# Minibinder replacements against the pilin PihA

The target is the type IV pilus major pilin PihA, from Thermodesulfobacteriota.

Target sequence: MIEVIRRLLVAGLTIGVIAGNADEITRFYDETVAQAQHLATAADLRSISNMLDHEFMKRGRYPRNRDFEKWLKRTFKESPGGELGRDHWGNQLIYKVDHSQKGFSLVSKGPDGLAGTADDLLVKGP

Starting binder sequence: DDELDEEIEEEKGKLLAPLSFMIPFLKQIIEDVKDTLDDEEVEEIEEEIEKIIEILEILMAALSQPYKPKKDD

Predicted starting complex, target first:
């Protein structure tokens, strides 16, 4: 009789400690993960841009839009920290080369997955 | 360009520490609930926490080894 009440009180105390800190734990996790995703994506775009410029120096032009994914797979090793051609929110990177193949843009849609929003990450070259 | 690379590396260092602290914190939660809850309840909580730890480990890898060019050897 008292044992049932004691078990409920112990369980409630444990859940209460977790729940009492749950908002802070969740917010810290979400903020840290979001910052890490943003920075990792920015670093990826920087790395891809650098190798695109090396391609330009070798061939005088950037890859065509349709060749970008194959170029990525030929140029970079697979990594445990992500999938080639996707940002760290899982969205496909948007690569566009201009008509002359002498300028490019590379866009991550960011956490909302919508192109052309304020949370886009953008790199242009040269 | 060298200055931007240095800024990225500095910011990575600022994030790796909190990410690395989250893993032992989550493992401590598993240990605390093992002392309080039934084995079945602990197993459910442990499974969800391990999924979170895997996500954190993937992000730490992404920050530590970004896109790495294939070497010409």
């Amino acid at each position: 009789m008292i044992e049932v009440i004691r078990r409920l009180l112990v369980a409630g105390l444990t859940i209460g400690v977790i729940a009492g800190n749950a908002d802070e734990i969740t917010r810290f996790y979400d903020e840290t993960v979001a910052q890490a995703q943003h920075l990792a994506t920015a670093a990826d775009l920087r790395s891809i841009s650098n190798m695109l410029d090396h391609e330009f120096m070798k061939r005088g032009r950037y890859p065509r839009n349709r060749d970008f994914e194959k170029w990525l797979k030929r140029t970079f090793k697979e990594s445990p920290g992500g999938e080639l051609g996707r940002d760290h929110w899982g969205n496909q990177l948007i690569y566009k080369v201009d008509h002359s193949q002498k300028g490019f843009s590379l866009v991550s849609k960011g956490p909302d997955g919508l192109a052309g929003t304020a949370d886009d990450l953008l790199v242009k070259g040269p | 360009d060298d200055e931007l690379d240095e800024e990225i590396e500095e910011e990575k260092g600022k994030l790796l520490a909190p990410l690395s602290f989250m893993i032992p914190f989550l493992k401590q939660i598993i240990e605390d609930v093992k002392d309080t809850l039934d084995d079945e309840e602990v197993e459910e909580i442990e499974e969800e926490i391990e999924k979170i730890i895997e996500i954190l480990e993937i992000l730490m890898a992404a920050l530590s080894q970004p896109y790495k060019p294939k070497k010409d050897d």

All structures and binding effects here are predictions from modelled interfaces, not measurements.

## 1. Mutant K70->M

K70->M is evaluated, and the resulting binder is predicted to be about as tight as the parent sequence. In the binder's C-terminal loop, K70 lies along target R74 to K77 and hydrogen-bonds to the K73 backbone. Methionine gives up that bond and the R74 contact but keeps the main-chain pairing with target T75, which may matter more. K70 stays.

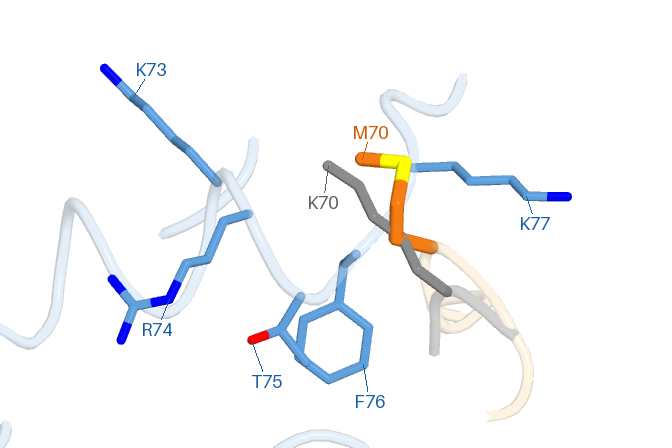
K70->M beside target K73 to K77, with the old side chain gray, the new one orange and target residues blue. Here and below, any dashes link polar atoms that lie close in one sampled model; the text goes by what most predictions agree on, which may be fewer bonds.

## 2. Mutant I52->R

In the prediction, I52->R makes the binder bind far better. I52, in binder helix 2, rests against target Y29. Arginine keeps that contact and adds a hydrogen bond from its own backbone to Y29. Elsewhere, binder L19 reaches target A36 and binder I55 reaches V33, so the gain may come from closer seating of both helices. This mutant becomes the parent sequence.

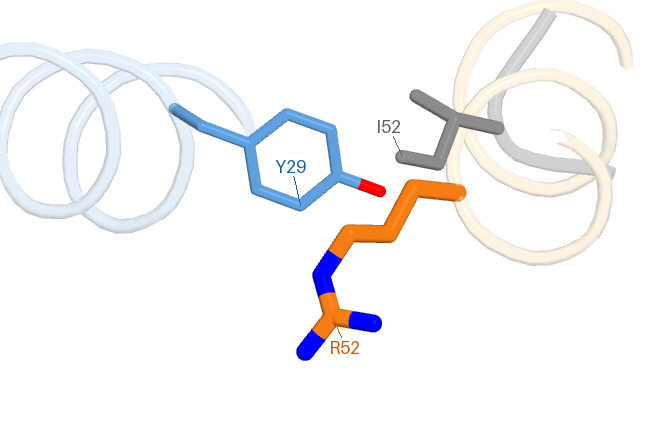
I52->R next to target Y29.

## 3. Mutant K12->I

All told, the K12->I mutant is expected to bind no differently. Lysine and isoleucine at this helix 1 position both touch target L39, suggesting that either can supply the hydrocarbon surface a leucine suits. Binder P18 slips off target T32 without evident cost. The replacement is not kept.

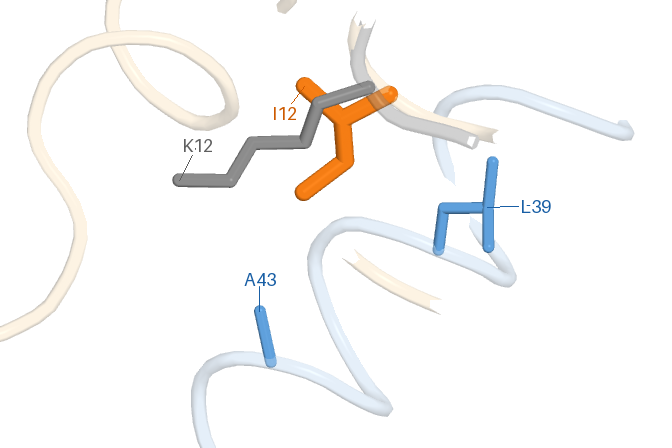
K12->I with target L39 and A43.

## 4. Mutant M22->H

With M22->H under evaluation, the modelled binder is looser than the parent sequence. M22, in helix 1, nestles among target F28, Y29 and T32. Histidine meets the same residues and adds a hydrogen bond to T32, while binder P18 loses touch with that threonine. A flexible, nonpolar side chain probably suits this aromatic patch better than a rigid, polar ring. M22 stays.

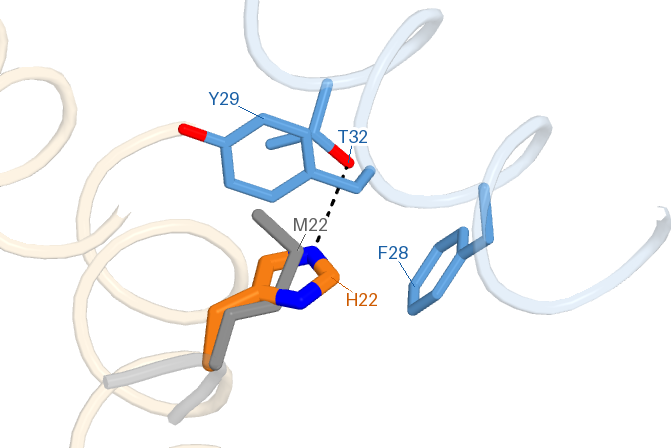
M22->H among target F28, Y29 and T32.

## 5. Mutant L63->K/K70->R

The pair L63->K/K70->R makes predicted binding far worse. L63, in helix 2, covers target L39 and A40, whereas lysine finds no lasting partner. R70 keeps the loop's hydrogen bonds and adds one to the target F76 backbone, though it leaves R74. Binder P18 and M22 lose target T32, and binder A61 loses P80. Replacing a nonpolar contact with a charge at 63 is the likelier cause, but neither replacement is tested alone. Both are dropped.

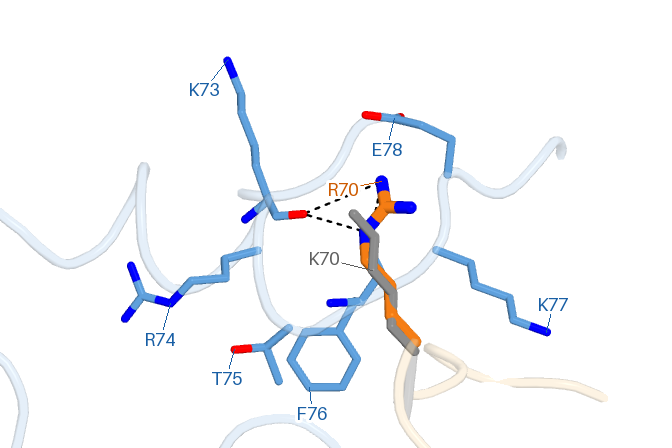
K70->R along target K73 to E78.

## 6. Mutant Q65->H

Overall, the Q65->H mutant is computed to bind much as before. Q65, in the loop after helix 2, only grazes target S79 and P80, and histidine grazes just S79. Such a marginal position seems to offer little to gain or lose. The parent sequence stands.

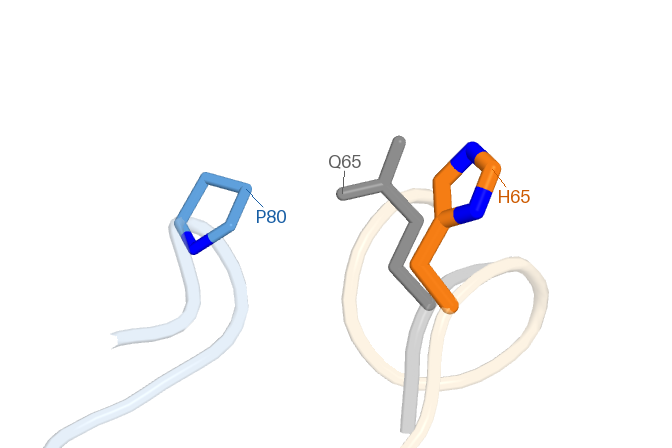
Q65->H near target P80.

## 7. Mutant L26->Y/I58->K

Next comes L26->Y/I58->K, and the result is predicted to be a tighter binder than the parent sequence. In helix 1, L26 touches target Y29, and the larger tyrosine spans both I25 and Y29. In helix 2, I58 lies against target G81, which lysine only brushes.

Binder R52 trades its backbone bond to Y29 for a hydrogen bond to target T26. Binder D32 gains target A11, while binder L19 loses A36. Wider aromatic coverage is a plausible source of the gain, but the two replacements are not separated. Both enter the parent sequence.

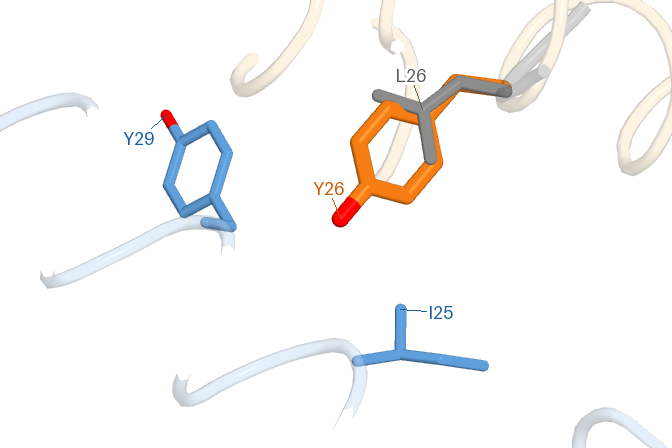
L26->Y with target I25 and Y29.

## 8. Mutant Q65->H

On the new parent sequence, Q65->H leaves modelled binding about the same. Where glutamine skims target S79 and P80, the histidine now hydrogen-bonds to S79 through its backbone. An extra bond at a probably exposed edge may do little more than replace one to water. Q65 stays.

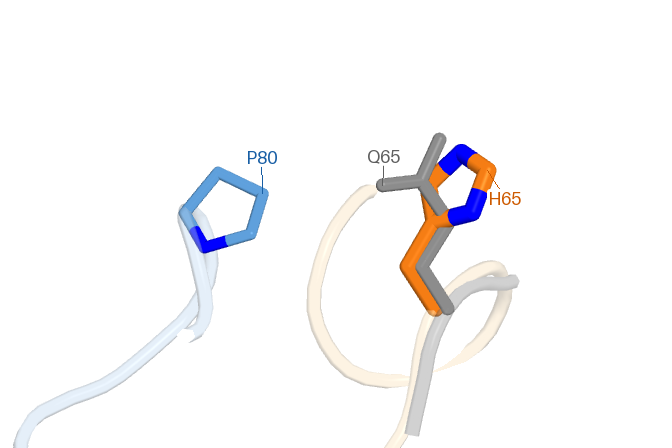
Q65->H beside target P80.

## 9. Mutant L16->V

On balance, the L16->V mutant is expected to bind no differently. Neither side chain at this helix 1 position holds a contact with the target, which fits the result. Binder D32 and A61 lose target A11 and P80, respectively, without apparent penalty. L16 is retained.

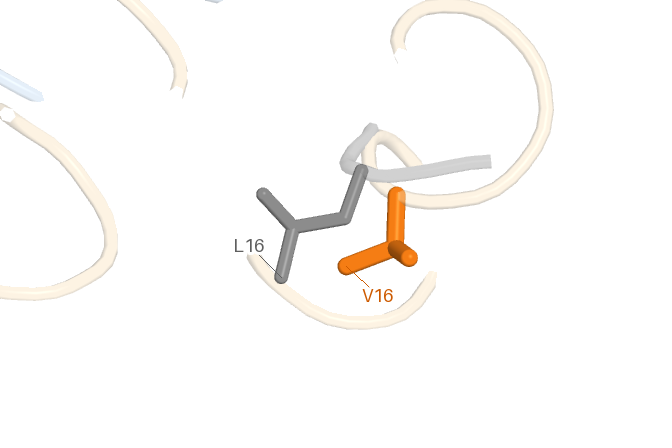
L16->V, with no target residue close enough to be drawn.

## 10. Mutant I8->M

I8->M is evaluated, giving a binder predicted to be about as tight as the parent sequence. I8, in helix 1, touches target A43 and R46, while methionine shifts to L39, A42 and A43. Binder D32 also loses target T14. One nonpolar fit appears to substitute for another, and I8 stays.

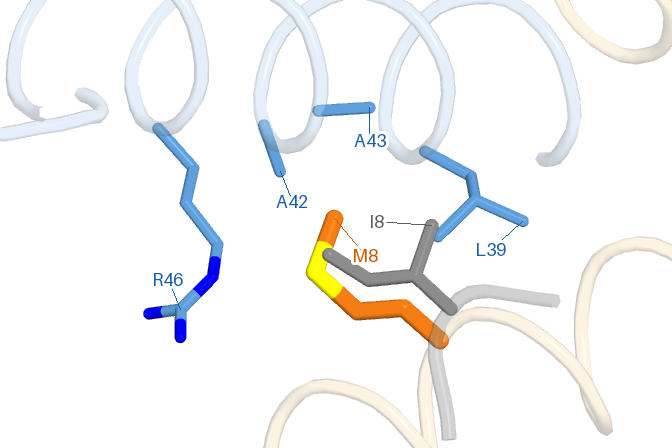
I8->M facing target L39, A42, A43 and R46.

## 11. Mutant D1->S

According to the model, D1->S makes no real difference to binding. The binder's N-terminal aspartate forms a salt bridge and a backbone hydrogen bond with target R46, and serine keeps only the latter. Binder D5 also pairs with R46, which may make the terminal charge dispensable. The replacement is not adopted.

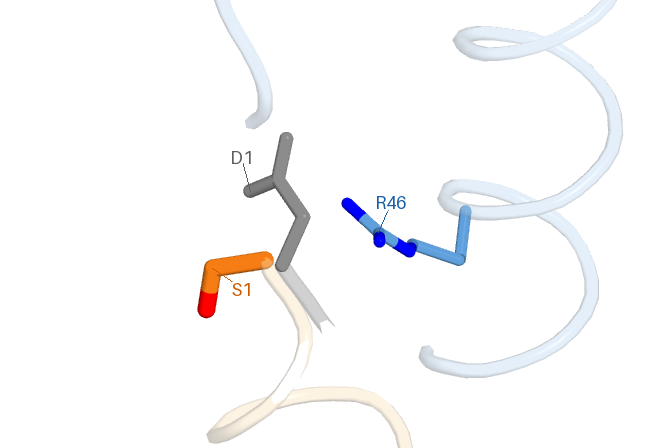
D1->S next to target R46.

## 12. Mutant K12->I

All told, K12->I on the current parent sequence is predicted to bind about equally well. Isoleucine again takes over lysine's contact with target L39, and this time binder L63 picks up target A36. The charge at 12 appears unnecessary, but removing it brings no advantage. K12 stays.

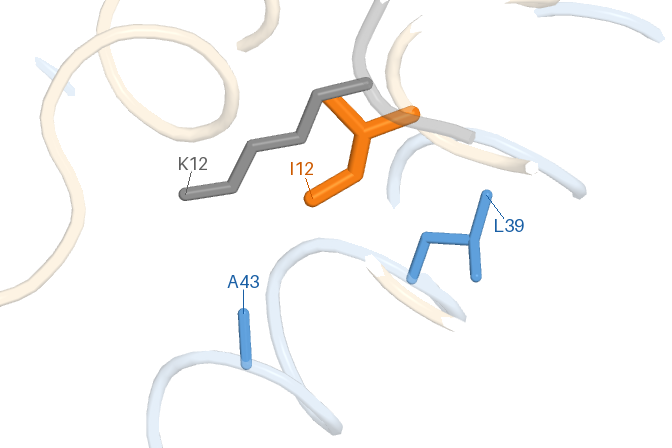
K12->I near target L39 and A43.

## 13. Mutant K12->I/P18->F

With K12->I/P18->F under evaluation, the computed binder is looser than the parent sequence. I12 still touches target L39. P18, in helix 1, fits against target F28 and T32, but phenylalanine settles against neither. Binder I8, L19 and A61 also lose target A43, T32 and P80, respectively.

Since K12->I alone is neutral, the result points to P18->F. The bulky ring may not fit, or proline may shape the helix in a way this surface needs. The pair is discarded.

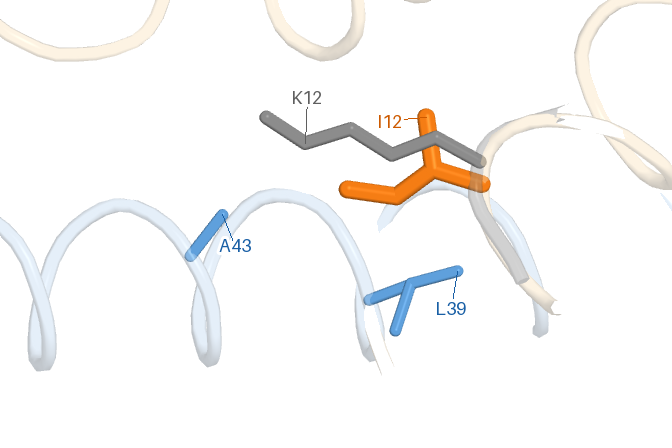
K12->I with target L39 and A43.

## 14. Mutant K12->R/K58->R

The pair K12->R/K58->R leaves the binder's predicted grip about the same. R12 only skims target L39 and A43, loosening lysine's hold on L39, while R58 sits closer against target G81. Binder I8 gains target L39 and binder L63 gains A36, but binder D32 loses A11. These charge-preserving replacements seem merely to redistribute contacts, and neither is kept.

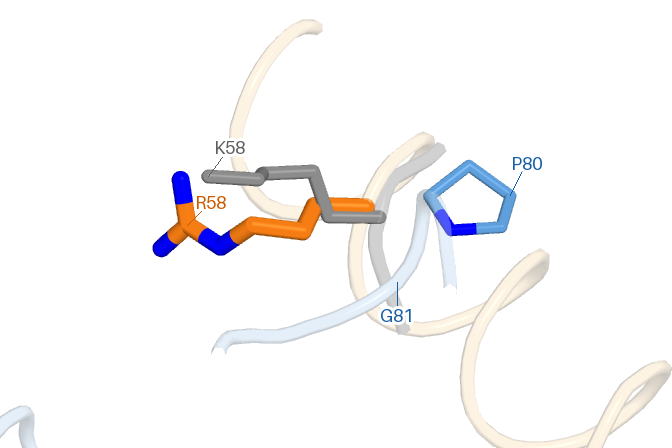
K58->R by target P80 and G81.

## 15. Mutant D32->A/I45->E

Taken together, D32->A/I45->E is expected to bind more weakly. D32, in helix 1, touches target A11 and T14, and alanine keeps both and adds I15. Position 45, in helix 2, has no lasting target contact with either side chain. Binder Y26, V33 and A61 lose target I25, I15 and P80, respectively, while the backbone of binder D73 gains a bond to target K58.

The direct contacts do not explain the decline. Glutamate might disturb packing between the binder's helices, but its effect is not isolated. Both replacements are dropped.

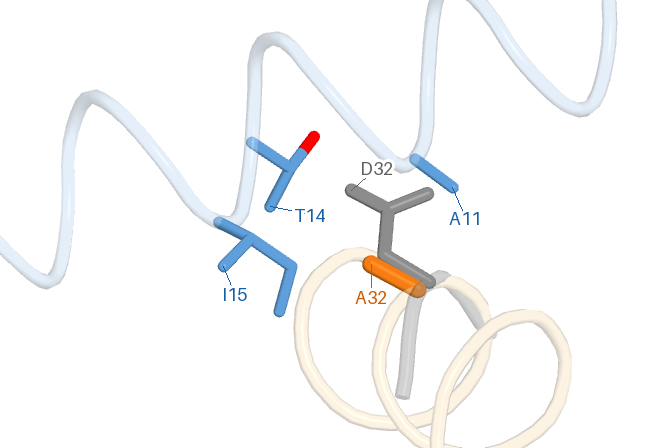
D32->A among target A11, T14 and I15.

## 16. Mutant D35->S/K70->M

D35->S/K70->M is evaluated, and the modelled binder is about as tight as the parent sequence. D35, in helix 1, brushes target L8 and A11, and serine brushes only A11, which binder D32 now loses. M70 again gives up target K73 and R74 while keeping the main-chain bond to T75. This supports the idea that the backbone matters most at 70. The parent sequence stands.

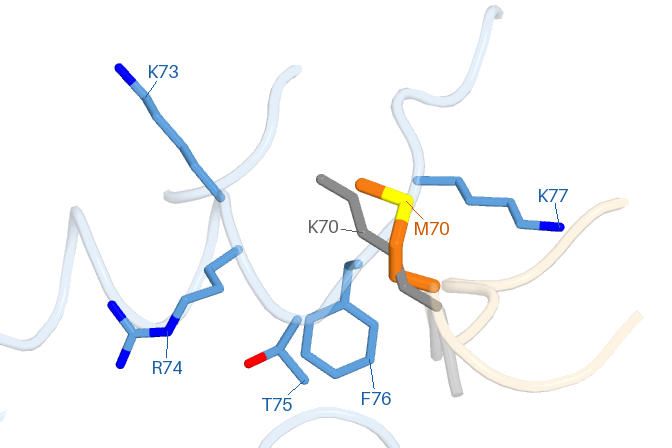
K70->M alongside target K73 to K77.

## 17. Mutant D35->Y

In the prediction, D35->Y makes the binder bind no differently. Tyrosine lies against target R7 and L8, where aspartate hardly reaches L8 and A11. Binder D32 gains target I15, and binder Y67 bonds to the target L84 backbone but loses I48. Added bulk at this end of the interface seems to bring no net benefit, so D35 stays.

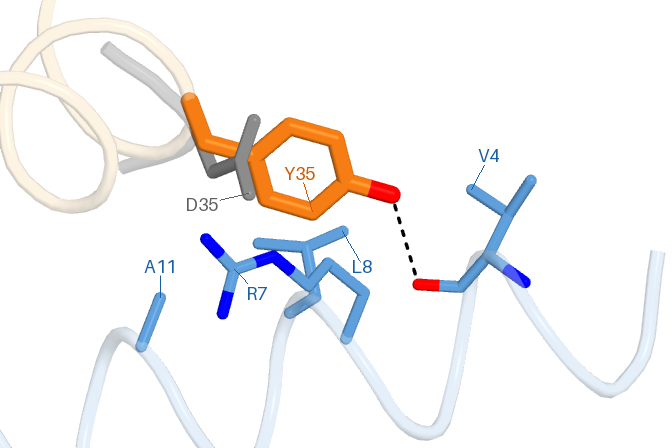
D35->Y near target V4, R7, L8 and A11.

## 18. Mutant D5->Y/L15->K

All told, the D5->Y/L15->K mutant is predicted to bind far more weakly. Both positions lie in helix 1. Tyrosine abandons the D5 salt bridge with target R46 and finds no other partner. L15 covers target Q35, A36 and L39, whereas lysine hydrogen-bonds to Q35 and stays near L39 but loses A36.

Binder D1 also loses its backbone bond to R46, and binder P18 leaves target F28 and T32. A broken ion pair and a charge on a largely nonpolar patch could each loosen the helix, and their shares are unknown. Neither replacement is kept.

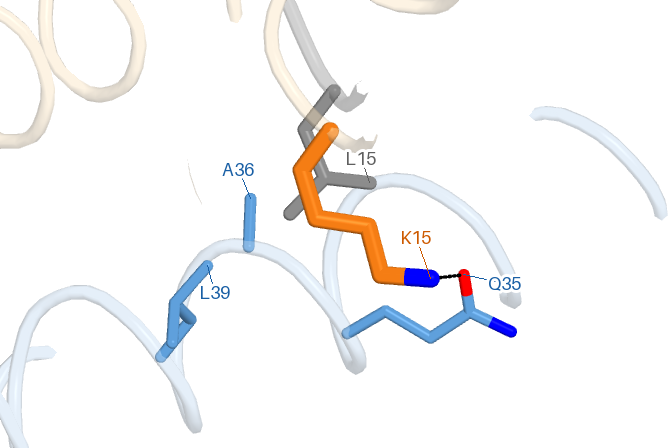
L15->K facing target Q35, A36 and L39.

## 19. Mutant D32->Q/K58->Q

With D32->Q/K58->Q under evaluation, the binder is computed to be about as tight as the parent sequence. Q32 moves from target A11 and T14 to L13, T14 and I18, while binder V33 loses target I15. Q58 grazes target P80 and G81, much as lysine grazes G81. Neither charge appears essential, though offsetting effects are possible. The parent sequence is unchanged.

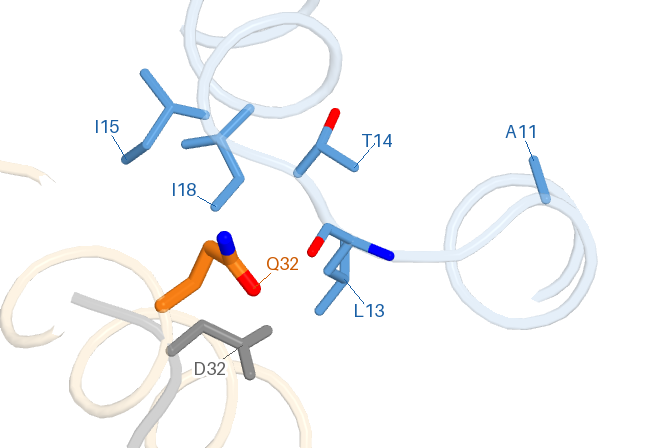
D32->Q among target A11, L13, T14, I15 and I18.

## What PihA wants from a binder

The best design carries L26->Y/I52->R/I58->K. It is predicted to bind far better than the starting sequence, with a confidently modelled interface.

Final binder sequence: DDELDEEIEEEKGKLLAPLSFMIPFYKQIIEDVKDTLDDEEVEEIEEEIEKRIEILEKLMAALSQPYKPKKDD

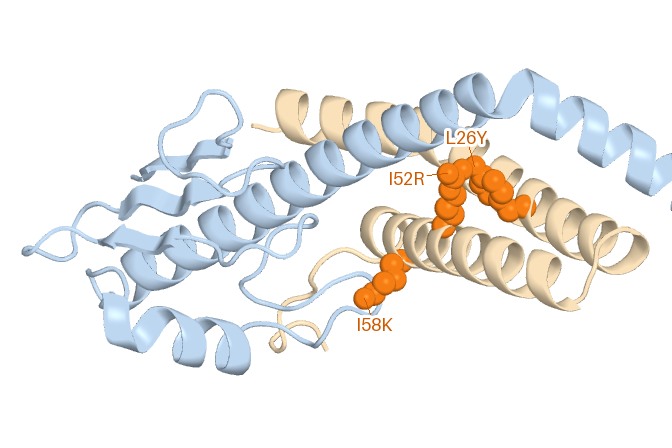
The final complex, with the target pale blue, the binder pale orange and side chains that differ from the start as orange spheres.

The predictions favor close coverage of the target helix bearing I25, F28, Y29 and T32. That means keeping binder P18 and the nonpolar M22, with arginine at 52 against target T26 and Y29, the replacement behind the largest predicted gain. Tyrosine at 26 is also favored, although it is tested only together with lysine at 58.

Farther along the target, the models favor leucines at binder 15 and 63 over A36, L39 and A40, and an acidic residue at 5 facing R46. The evidence for these comes from paired replacements. In the binder's tail, Y67 sits among target D44, I48, F76 and L84 but is never varied, while K68 and K70 pair with the target backbone at K77 and T75.

Binder positions 1, 8, 12, 16, 35 and 65 tolerate the replacements tried, as 70 does methionine. The predictions argue against histidine at 22, phenylalanine at 18 and the combination of A32 with E45, and they suggest keeping charges away from 15 and 63. An added hydrogen bond is not enough on its own, since several mutants gain one and are still predicted to bind no better, or worse.